Designing a minibinder against S-adenosylmethionine decarboxylase proenzyme

How does a small protein grip an exposed strand edge beside a helix rich in lysine and arginine? That is the problem at this site on S-adenosylmethionine decarboxylase proenzyme. The strand offers backbone hydrogen bonds, while the surface around it mixes greasy side chains that prefer burial with charges that need water or a partner.

Target sequence: MPIQNFRGNEMKHVLFTLYDCDEYLLDDEQFIRIILGEATKKMGATHLNTVTHKFEPQGVTAVTLLAESHMSIHTWPEKKMAVCDVFTCGISNPKRGAVHLGRKLKARDFTATVMDRSPARIEFQV

Starting binder: MVIRDEDGNVVAEDVRVYHFSDKRGIYEDGDGDVYYIEFASADPDNDDRALTAIDISKEPVDLDEALDSL

Predicted complex (target, then binder):
């Protein structure tokens, strides 16, 4: 089998919702920051920066900038749910990050759409 | 969460379920073991068959290997 030195063109975007999470963890801004850092490592991605915001009376929004793209999370502790996305390029696997977040927030159900956003038009321009 | 087969028999309970595209996914049991699963429906919001298993791996799988293959 030929060894493929595949870099840079694969772009996968996981859009996912976490259900029946731990409501206290969903409202913990520093915990959210920590698990985004762990998810980065699980994906083999490179962390650049994380910005978070804690809402009143509850809820956290966070965005992590990666060298390979980004992650985001919005939580609704009152609904025990979070809405998230993980977008990566190259050899990173966004599903590893997404499942890590679900595990750490103790979600009982996780639903995802995986979109292939790899550029095809550049290679087929006539 | 409770997973049933197509005959309605319970095949797993007290599990965490991860639905991915194309009716494929994984579940994690109370011992932390992970299994491949194919669901009867891709619509967990509107179709009770989204917790019905058409197929389940016989042995636990490595989580990272499973996610790389899904």

The 70-residue binder lays its second strand along the target's strand and its helix against the target's helix. Every structure and change in binding here is computed, and none is measured at the bench. Each variant mutates the working design, meaning the best binder so far.

1. What happens with Arg16Tyr and Val17Arg, both in the binder's second strand? Prediction: the variant ranks worse than the starting design. Arg17 keeps the backbone pairing and adds a salt bridge to the target's Asp109, but Tyr16 gives up contact with the target's Lys106. A new charge pair is no guarantee of improvement, though either mutation could be responsible.

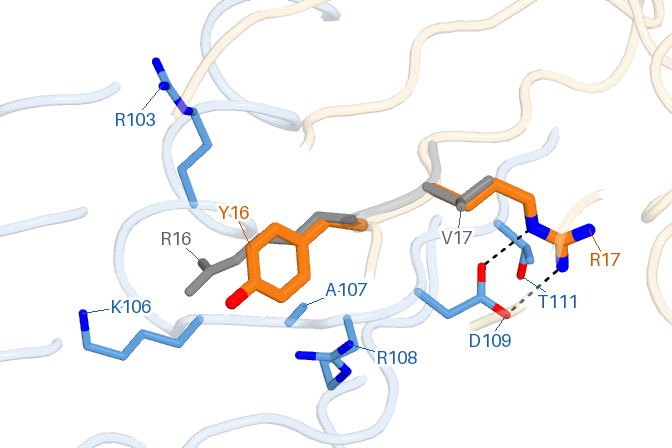
Arg16Tyr and Val17Arg near the target's Lys106, Arg108 and Asp109, with old side chains gray, new ones orange and target residues blue. Dashes in these pictures mark polar contacts in a single prediction; a bond that most other predictions lack is treated as absent in the text.

2. Does Tyr36Leu, in the fourth strand, make a difference? Prediction: binding is essentially unchanged, so the starting design stays. Neither side chain touches the target steadily, and the binder's Pro44 leaves the target's Thr111 at no apparent cost.

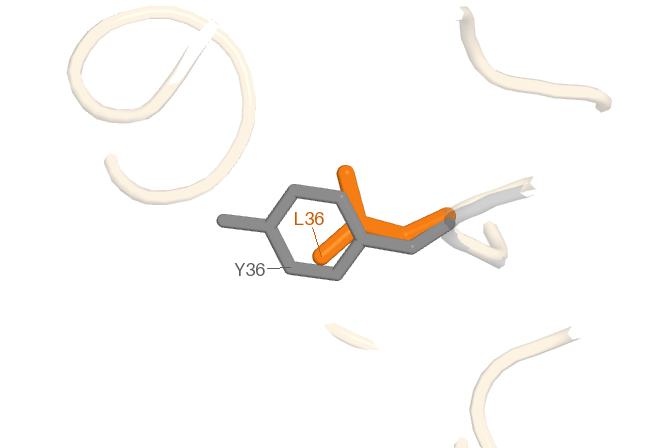
Tyr36Leu, with no target residue near enough to draw.

3. How about Phe20Leu in the second strand, with Leu63Met in the helix? Prediction: the pair ranks about level and is not kept. Phe20 touches the target's Lys95, Val99, Phe110 and Ala112, whereas the smaller leucine reaches only Phe110. Met63 preserves packing against the target's Val99 and Arg103. New polar links, including a salt bridge from the binder's Asp64 to the target's Lys42, may compensate.

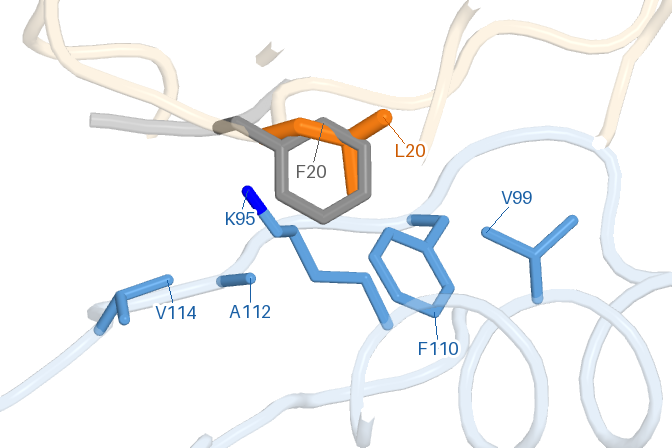
Phe20Leu among the target's Lys95, Val99, Phe110, Ala112 and Val114.

4. What follows from Arg16Gln with the helix mutation Asp64Glu? Prediction: the modelled interaction gets weaker. Glu64 gains a salt bridge to the target's Arg96, while Gln16 trades packing against the target's Lys106 and Arg108 for a hydrogen bond to its Ala107 backbone. The binder's Leu63 also leaves the target's Val99, so lost packing may outweigh the polar gains.

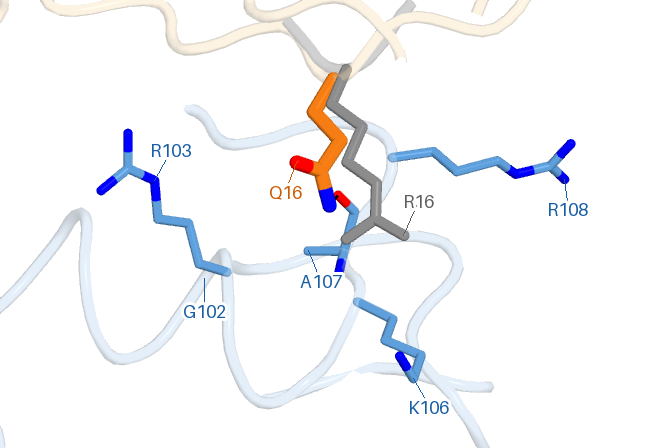
Arg16Gln beside the target's Lys106, Ala107 and Arg108.

5. What does a larger hydrophobic residue in the helix do, as in Leu67Phe? Prediction: binding is greatly diminished. Leu67 nestles against the target's Lys95, Arg96 and Val99, and its backbone bonds to the target's Asn93. With phenylalanine, the binder cannot be placed reliably. The ring may be too bulky, but there is no trustworthy structure to confirm it.

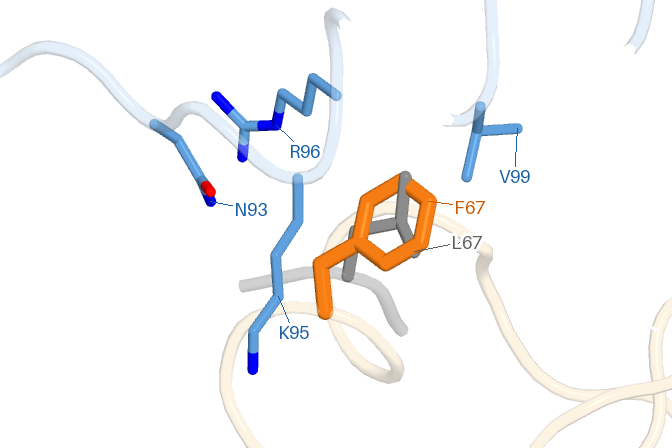
Leu67Phe with the target's Asn93, Lys95, Arg96 and Val99.

6. How does Asp14Asn, in the second strand, fare with Ile37Phe in the fourth? Prediction: this variant binds worse. Neutralizing Asp14 removes its salt bridge to the target's Arg108, a plausible cost on so basic a surface. Position 37 has no lasting target contact either way, although a ring there could disturb the binder's fold.

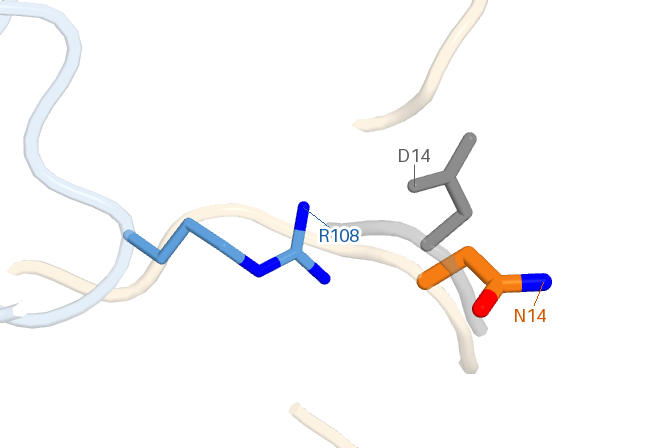
Asp14Asn next to the target's Arg108.

7. What about His19Met in the second strand and Asn46Pro in a loop? Prediction: binding strengthens greatly, and both mutations enter the working design. Met19 loses histidine's hydrogen bond to the target's Asp109 but keeps backbone bonds to its Phe110 and Ala112 and contact with its Thr111. Next door, the binder's Tyr18 now reaches the target's Gly102 and Arg103, and the binder's Phe20 the target's Val114. Methionine may seat the strand better, and proline, without steady target contact, may stiffen its loop. The credit cannot be divided.

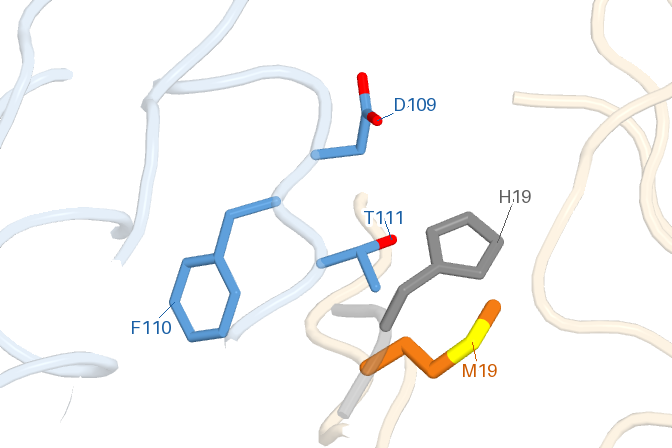
His19Met across from the target's Asp109, Phe110 and Thr111.

8. Does it matter if the third strand takes Ile26Met? Prediction: the variant ranks far worse than the new working design. Ile26 only grazes the target's Val99, and methionine makes no stable contact. Yet the binder's Arg16 loses the target's Lys106 and Arg108, and its Tyr18 loses the target's Gly102. Branched isoleucine, well suited to strands, may brace the binding face.

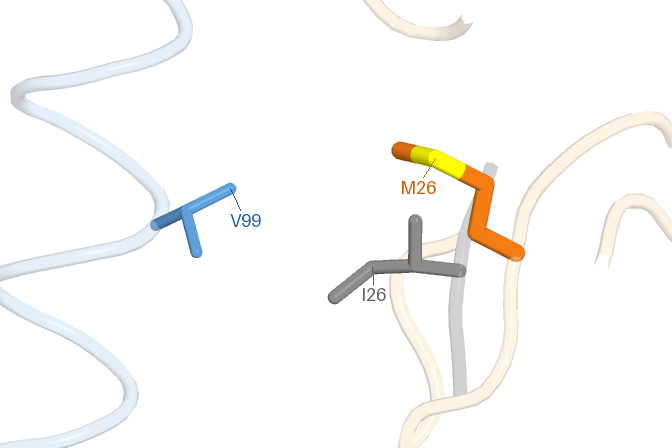
Ile26Met near the target's Val99.

9. What comes of Met1Arg, in the first strand, together with Met19Phe? Prediction: the modelled interaction becomes much weaker. Arg1 replaces packing against the target's Asp109 with a salt bridge, and Phe19 retains methionine's contacts. However, the binder's Tyr18 and Phe20 lose the target's Arg103 and Val114, respectively. The strand may sit less snugly, through either mutation.

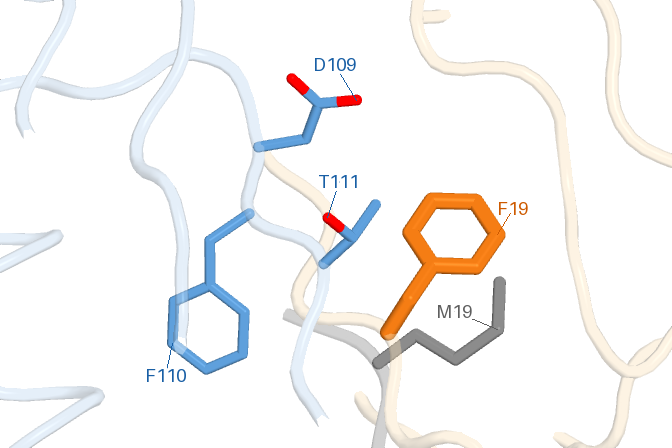
Met19Phe facing the target's Asp109, Phe110 and Thr111.

10. How does Tyr36Leu behave in the present working design? Prediction: it boosts binding and is carried forward. Position 36 still has no steady target contact, and the binder's Arg16 loses a hydrogen bond to the target's Lys106 backbone, so the contacts do not explain the gain. Given variant 2, the effect seems to depend on the surrounding sequence.

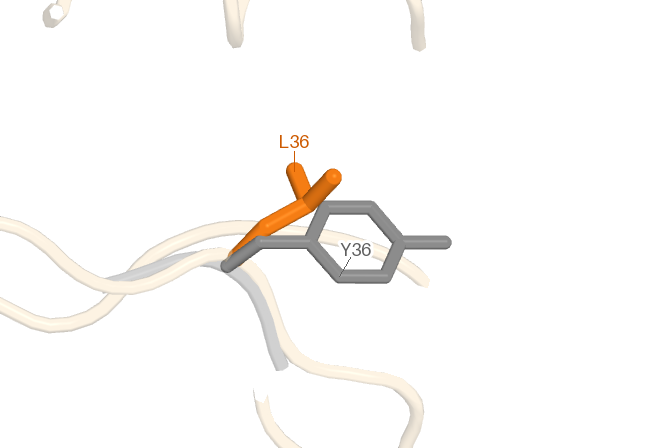
Tyr36Leu, with no target residue within drawing distance.

11. What if Asp43Ser removes a charge from a loop? Prediction: binding weakens sharply. Neither residue engages the target steadily, but the binder's Ser21 loses its hydrogen bonds to the backbone of the target's Ala112 and Val114. Despite some new contacts elsewhere, this suggests that Asp43 indirectly supports the end of the strand pairing.

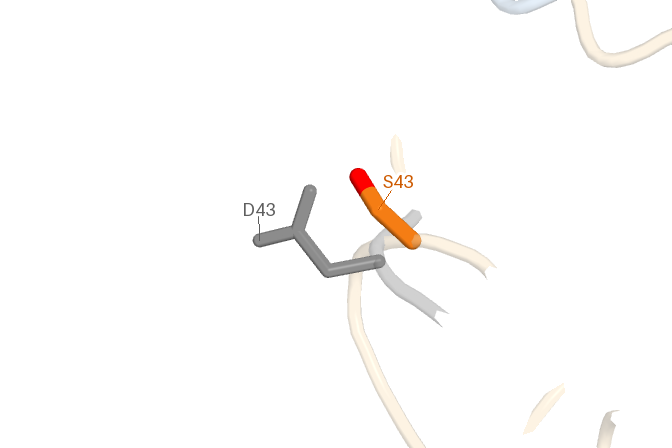
Asp43Ser, with no target residue close enough to show.

12. And if Glu59Asp keeps a loop charge but shortens its side chain? Prediction: the variant ranks worse. Position 59 holds no target contact in either form. The binder's Tyr18 loses its hydrogen bond to the target's Ala107, and its Met19 leaves the target's Thr111, so the effect is probably indirect.

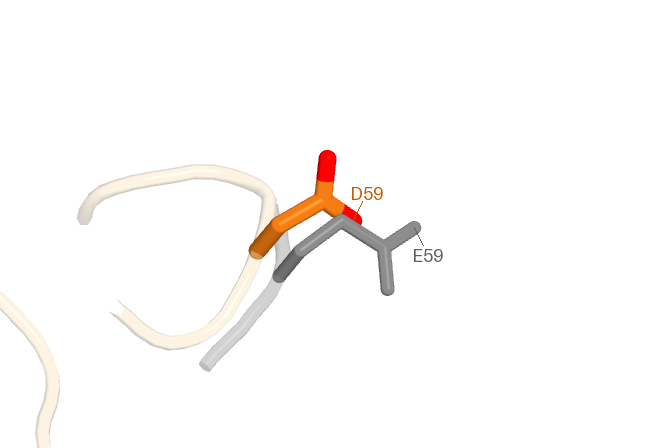
Glu59Asp, with no target residue in drawing range.

13. What do Asp43Ser and Glu59Asp do together? Prediction: the combination binds far worse. Both positions remain off the interface, while the binder's Tyr18 and Ser21 lose hydrogen bonds to the target's Ala107 and Val114, respectively. These losses echo the single mutations, and neither rescues the other.

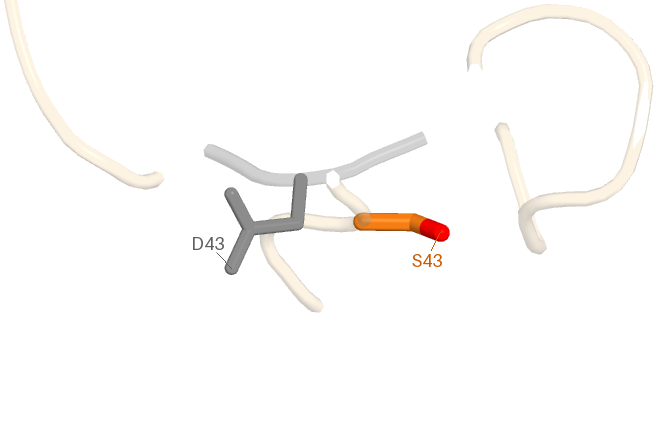
Asp43Ser in the double variant, with no target residue near enough to draw.

14. Suppose Asp43Ser comes with a loop charge reversal, Lys58Glu? Prediction: binding is diminished. Neither position contacts the target steadily, and the binder's Tyr18 again loses its bond to the target's Ala107. The penalty is milder than for Asp43Ser alone, perhaps because added negative charge suits this basic site.

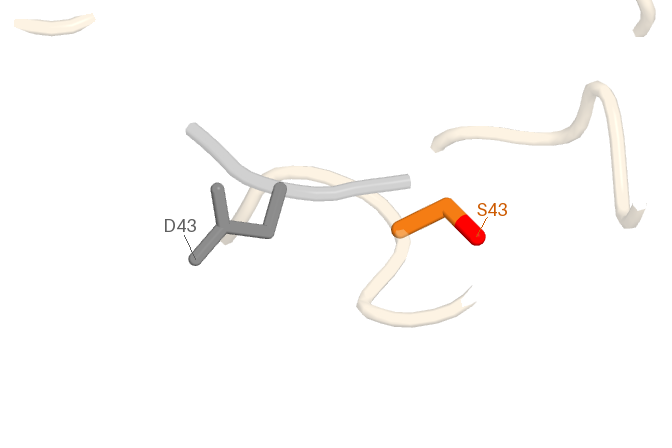
Asp43Ser with the old binder laid onto the new pose and no target residue close enough to draw.

15. How does the pairing strand respond to Met19Arg? Prediction: the modelled interaction gets far weaker. Arginine keeps the backbone bonds and the contact with the target's Thr111, but the binder's neighbouring Tyr18 loses its hold on the target's Arg103, Ala107 and Asp109. A positive charge here may unsettle the strand on an already basic surface.

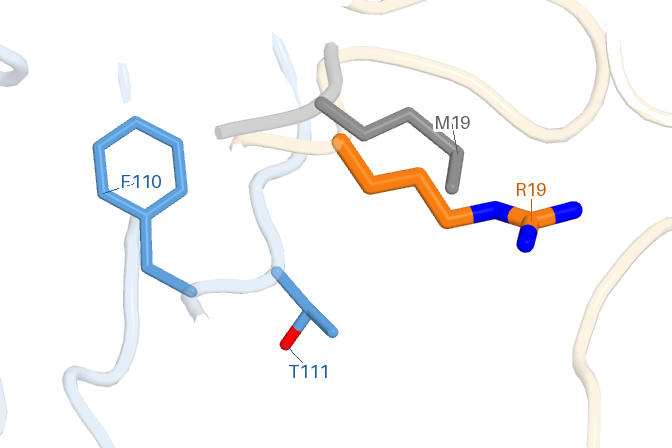
Met19Arg beside the target's Phe110 and Thr111.

16. What does Met1Arg do on its own? Prediction: it ranks far worse. Like methionine, arginine rests against the target's Arg108 and Asp109, and it adds a salt bridge to the latter. The contacts do not explain the drop, though repulsion from that Arg108 is possible. This mutation could account for variant 9, leaving Met19Phe unjudged.

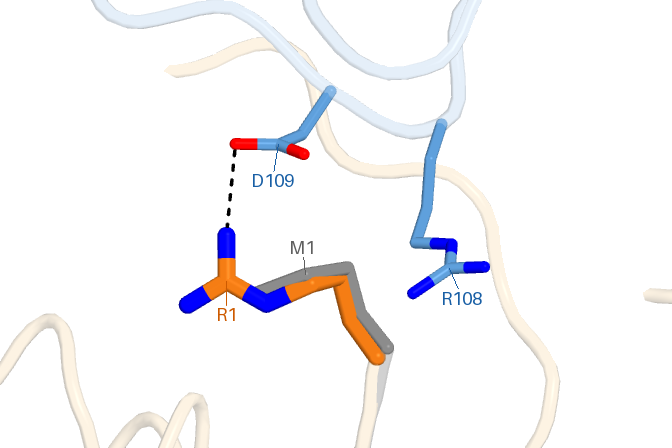
Met1Arg near the target's Arg108 and Asp109.

17. What about two conservative mutations, Phe20Tyr and, in the third strand, Glu28Asp? Prediction: binding is much weaker. Tyr20 keeps the same packing partners, and Asp28 still pairs with the target's Arg103. Along the strand, however, the binder's Tyr18, Met19 and Ser21 all lose contacts. Accommodating a hydroxyl or reaching with a shorter acid might shift the binder, and this variant cannot distinguish the two.

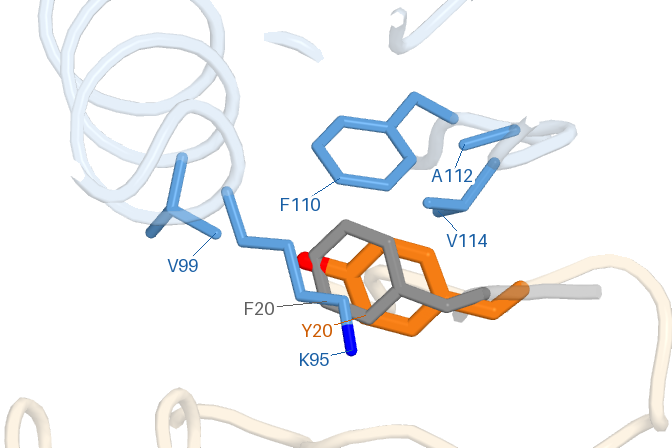
Phe20Tyr among the target's Lys95, Val99, Phe110, Ala112 and Val114.

18. What happens when Leu67Glu puts another acid in the helix? Prediction: the variant binds worse. Glu67 forms salt bridges with the target's Lys42 and Arg96 and still touches its Val99. However, both this position and the binder's Asp68 lose hydrogen bonds to the target's Asn93. The new charge pairs may not repay the cost of placing a carboxylate against a greasy patch.

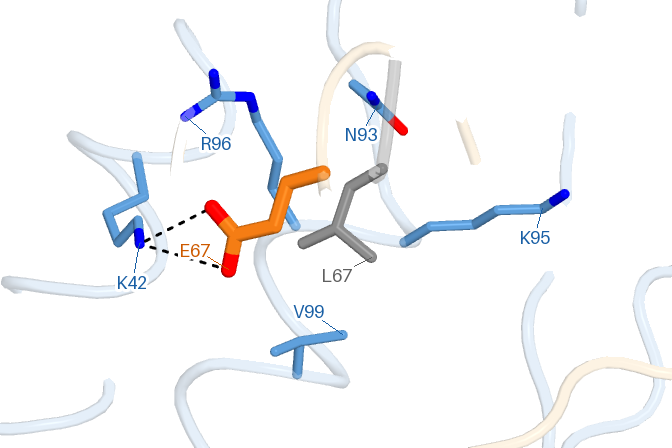
Leu67Glu with the target's Lys42, Asn93, Lys95, Arg96 and Val99.

19. How does Ser21Asp, just past the pairing strand, fare with Glu28Arg? Prediction: the pair weakens binding. Asp21 preserves serine's contacts with the target's Ala112, Thr113 and Val114. Arg28 replaces a salt bridge with a positive charge close to the target's Arg103. Repulsion is the likelier cause, although neither mutation is tested alone.

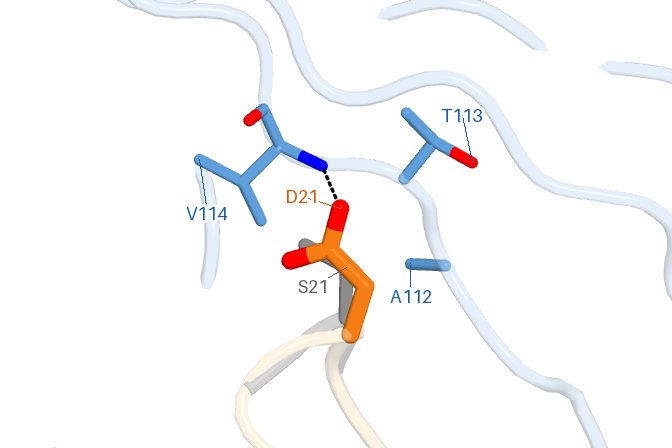
Ser21Asp alongside the target's Ala112, Thr113 and Val114.

The best design is variant 10, carrying His19Met, Tyr36Leu and Asn46Pro. It is predicted to bind far better than the start, and its interface is modelled with confidence.

Final sequence: MVIRDEDGNVVAEDVRVYMFSDKRGIYEDGDGDVYLIEFASADPDPDDRALTAIDISKEPVDLDEALDSL

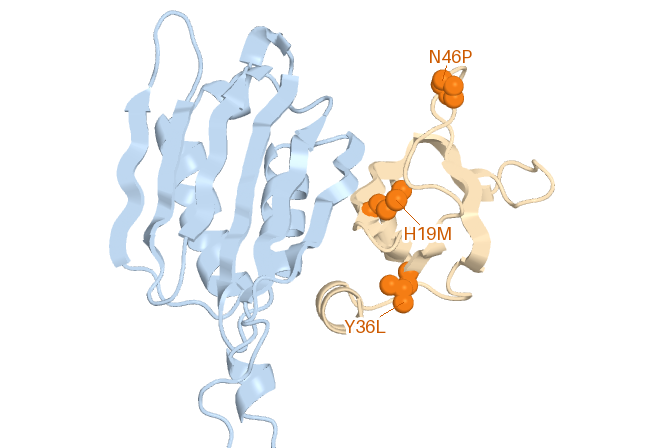
The whole final complex, with the target pale blue, the binder pale orange and side chains that differ from the start as orange spheres.

So what does this target want? The predictions favor a binder strand whose positions 17, 19 and 21 pair with the target's backbone from Arg108 to Val114. The binder's Tyr18 and Phe20 cover the patch around the target's Phe110, although leucine at 20 is tolerated alongside Leu63Met. Methionine is favored at 19, in company with Pro46. In the binder's helix, medium-sized aliphatic residues at 63 and 67 meet the target's Val99. Around them, the binder's Glu28 answers the target's Arg103, and its Asp64 and Asp68 answer the target's Arg96.

The predictions disfavor arginine at binder positions 1 and 19, and probably 28, as well as phenylalanine or glutamate at 67. They also favor keeping the binder's Ile26, Leu36, Asp43 and Glu59, which have little or no target contact. In these models, preserving a well-seated strand appears to count for more than adding a salt bridge.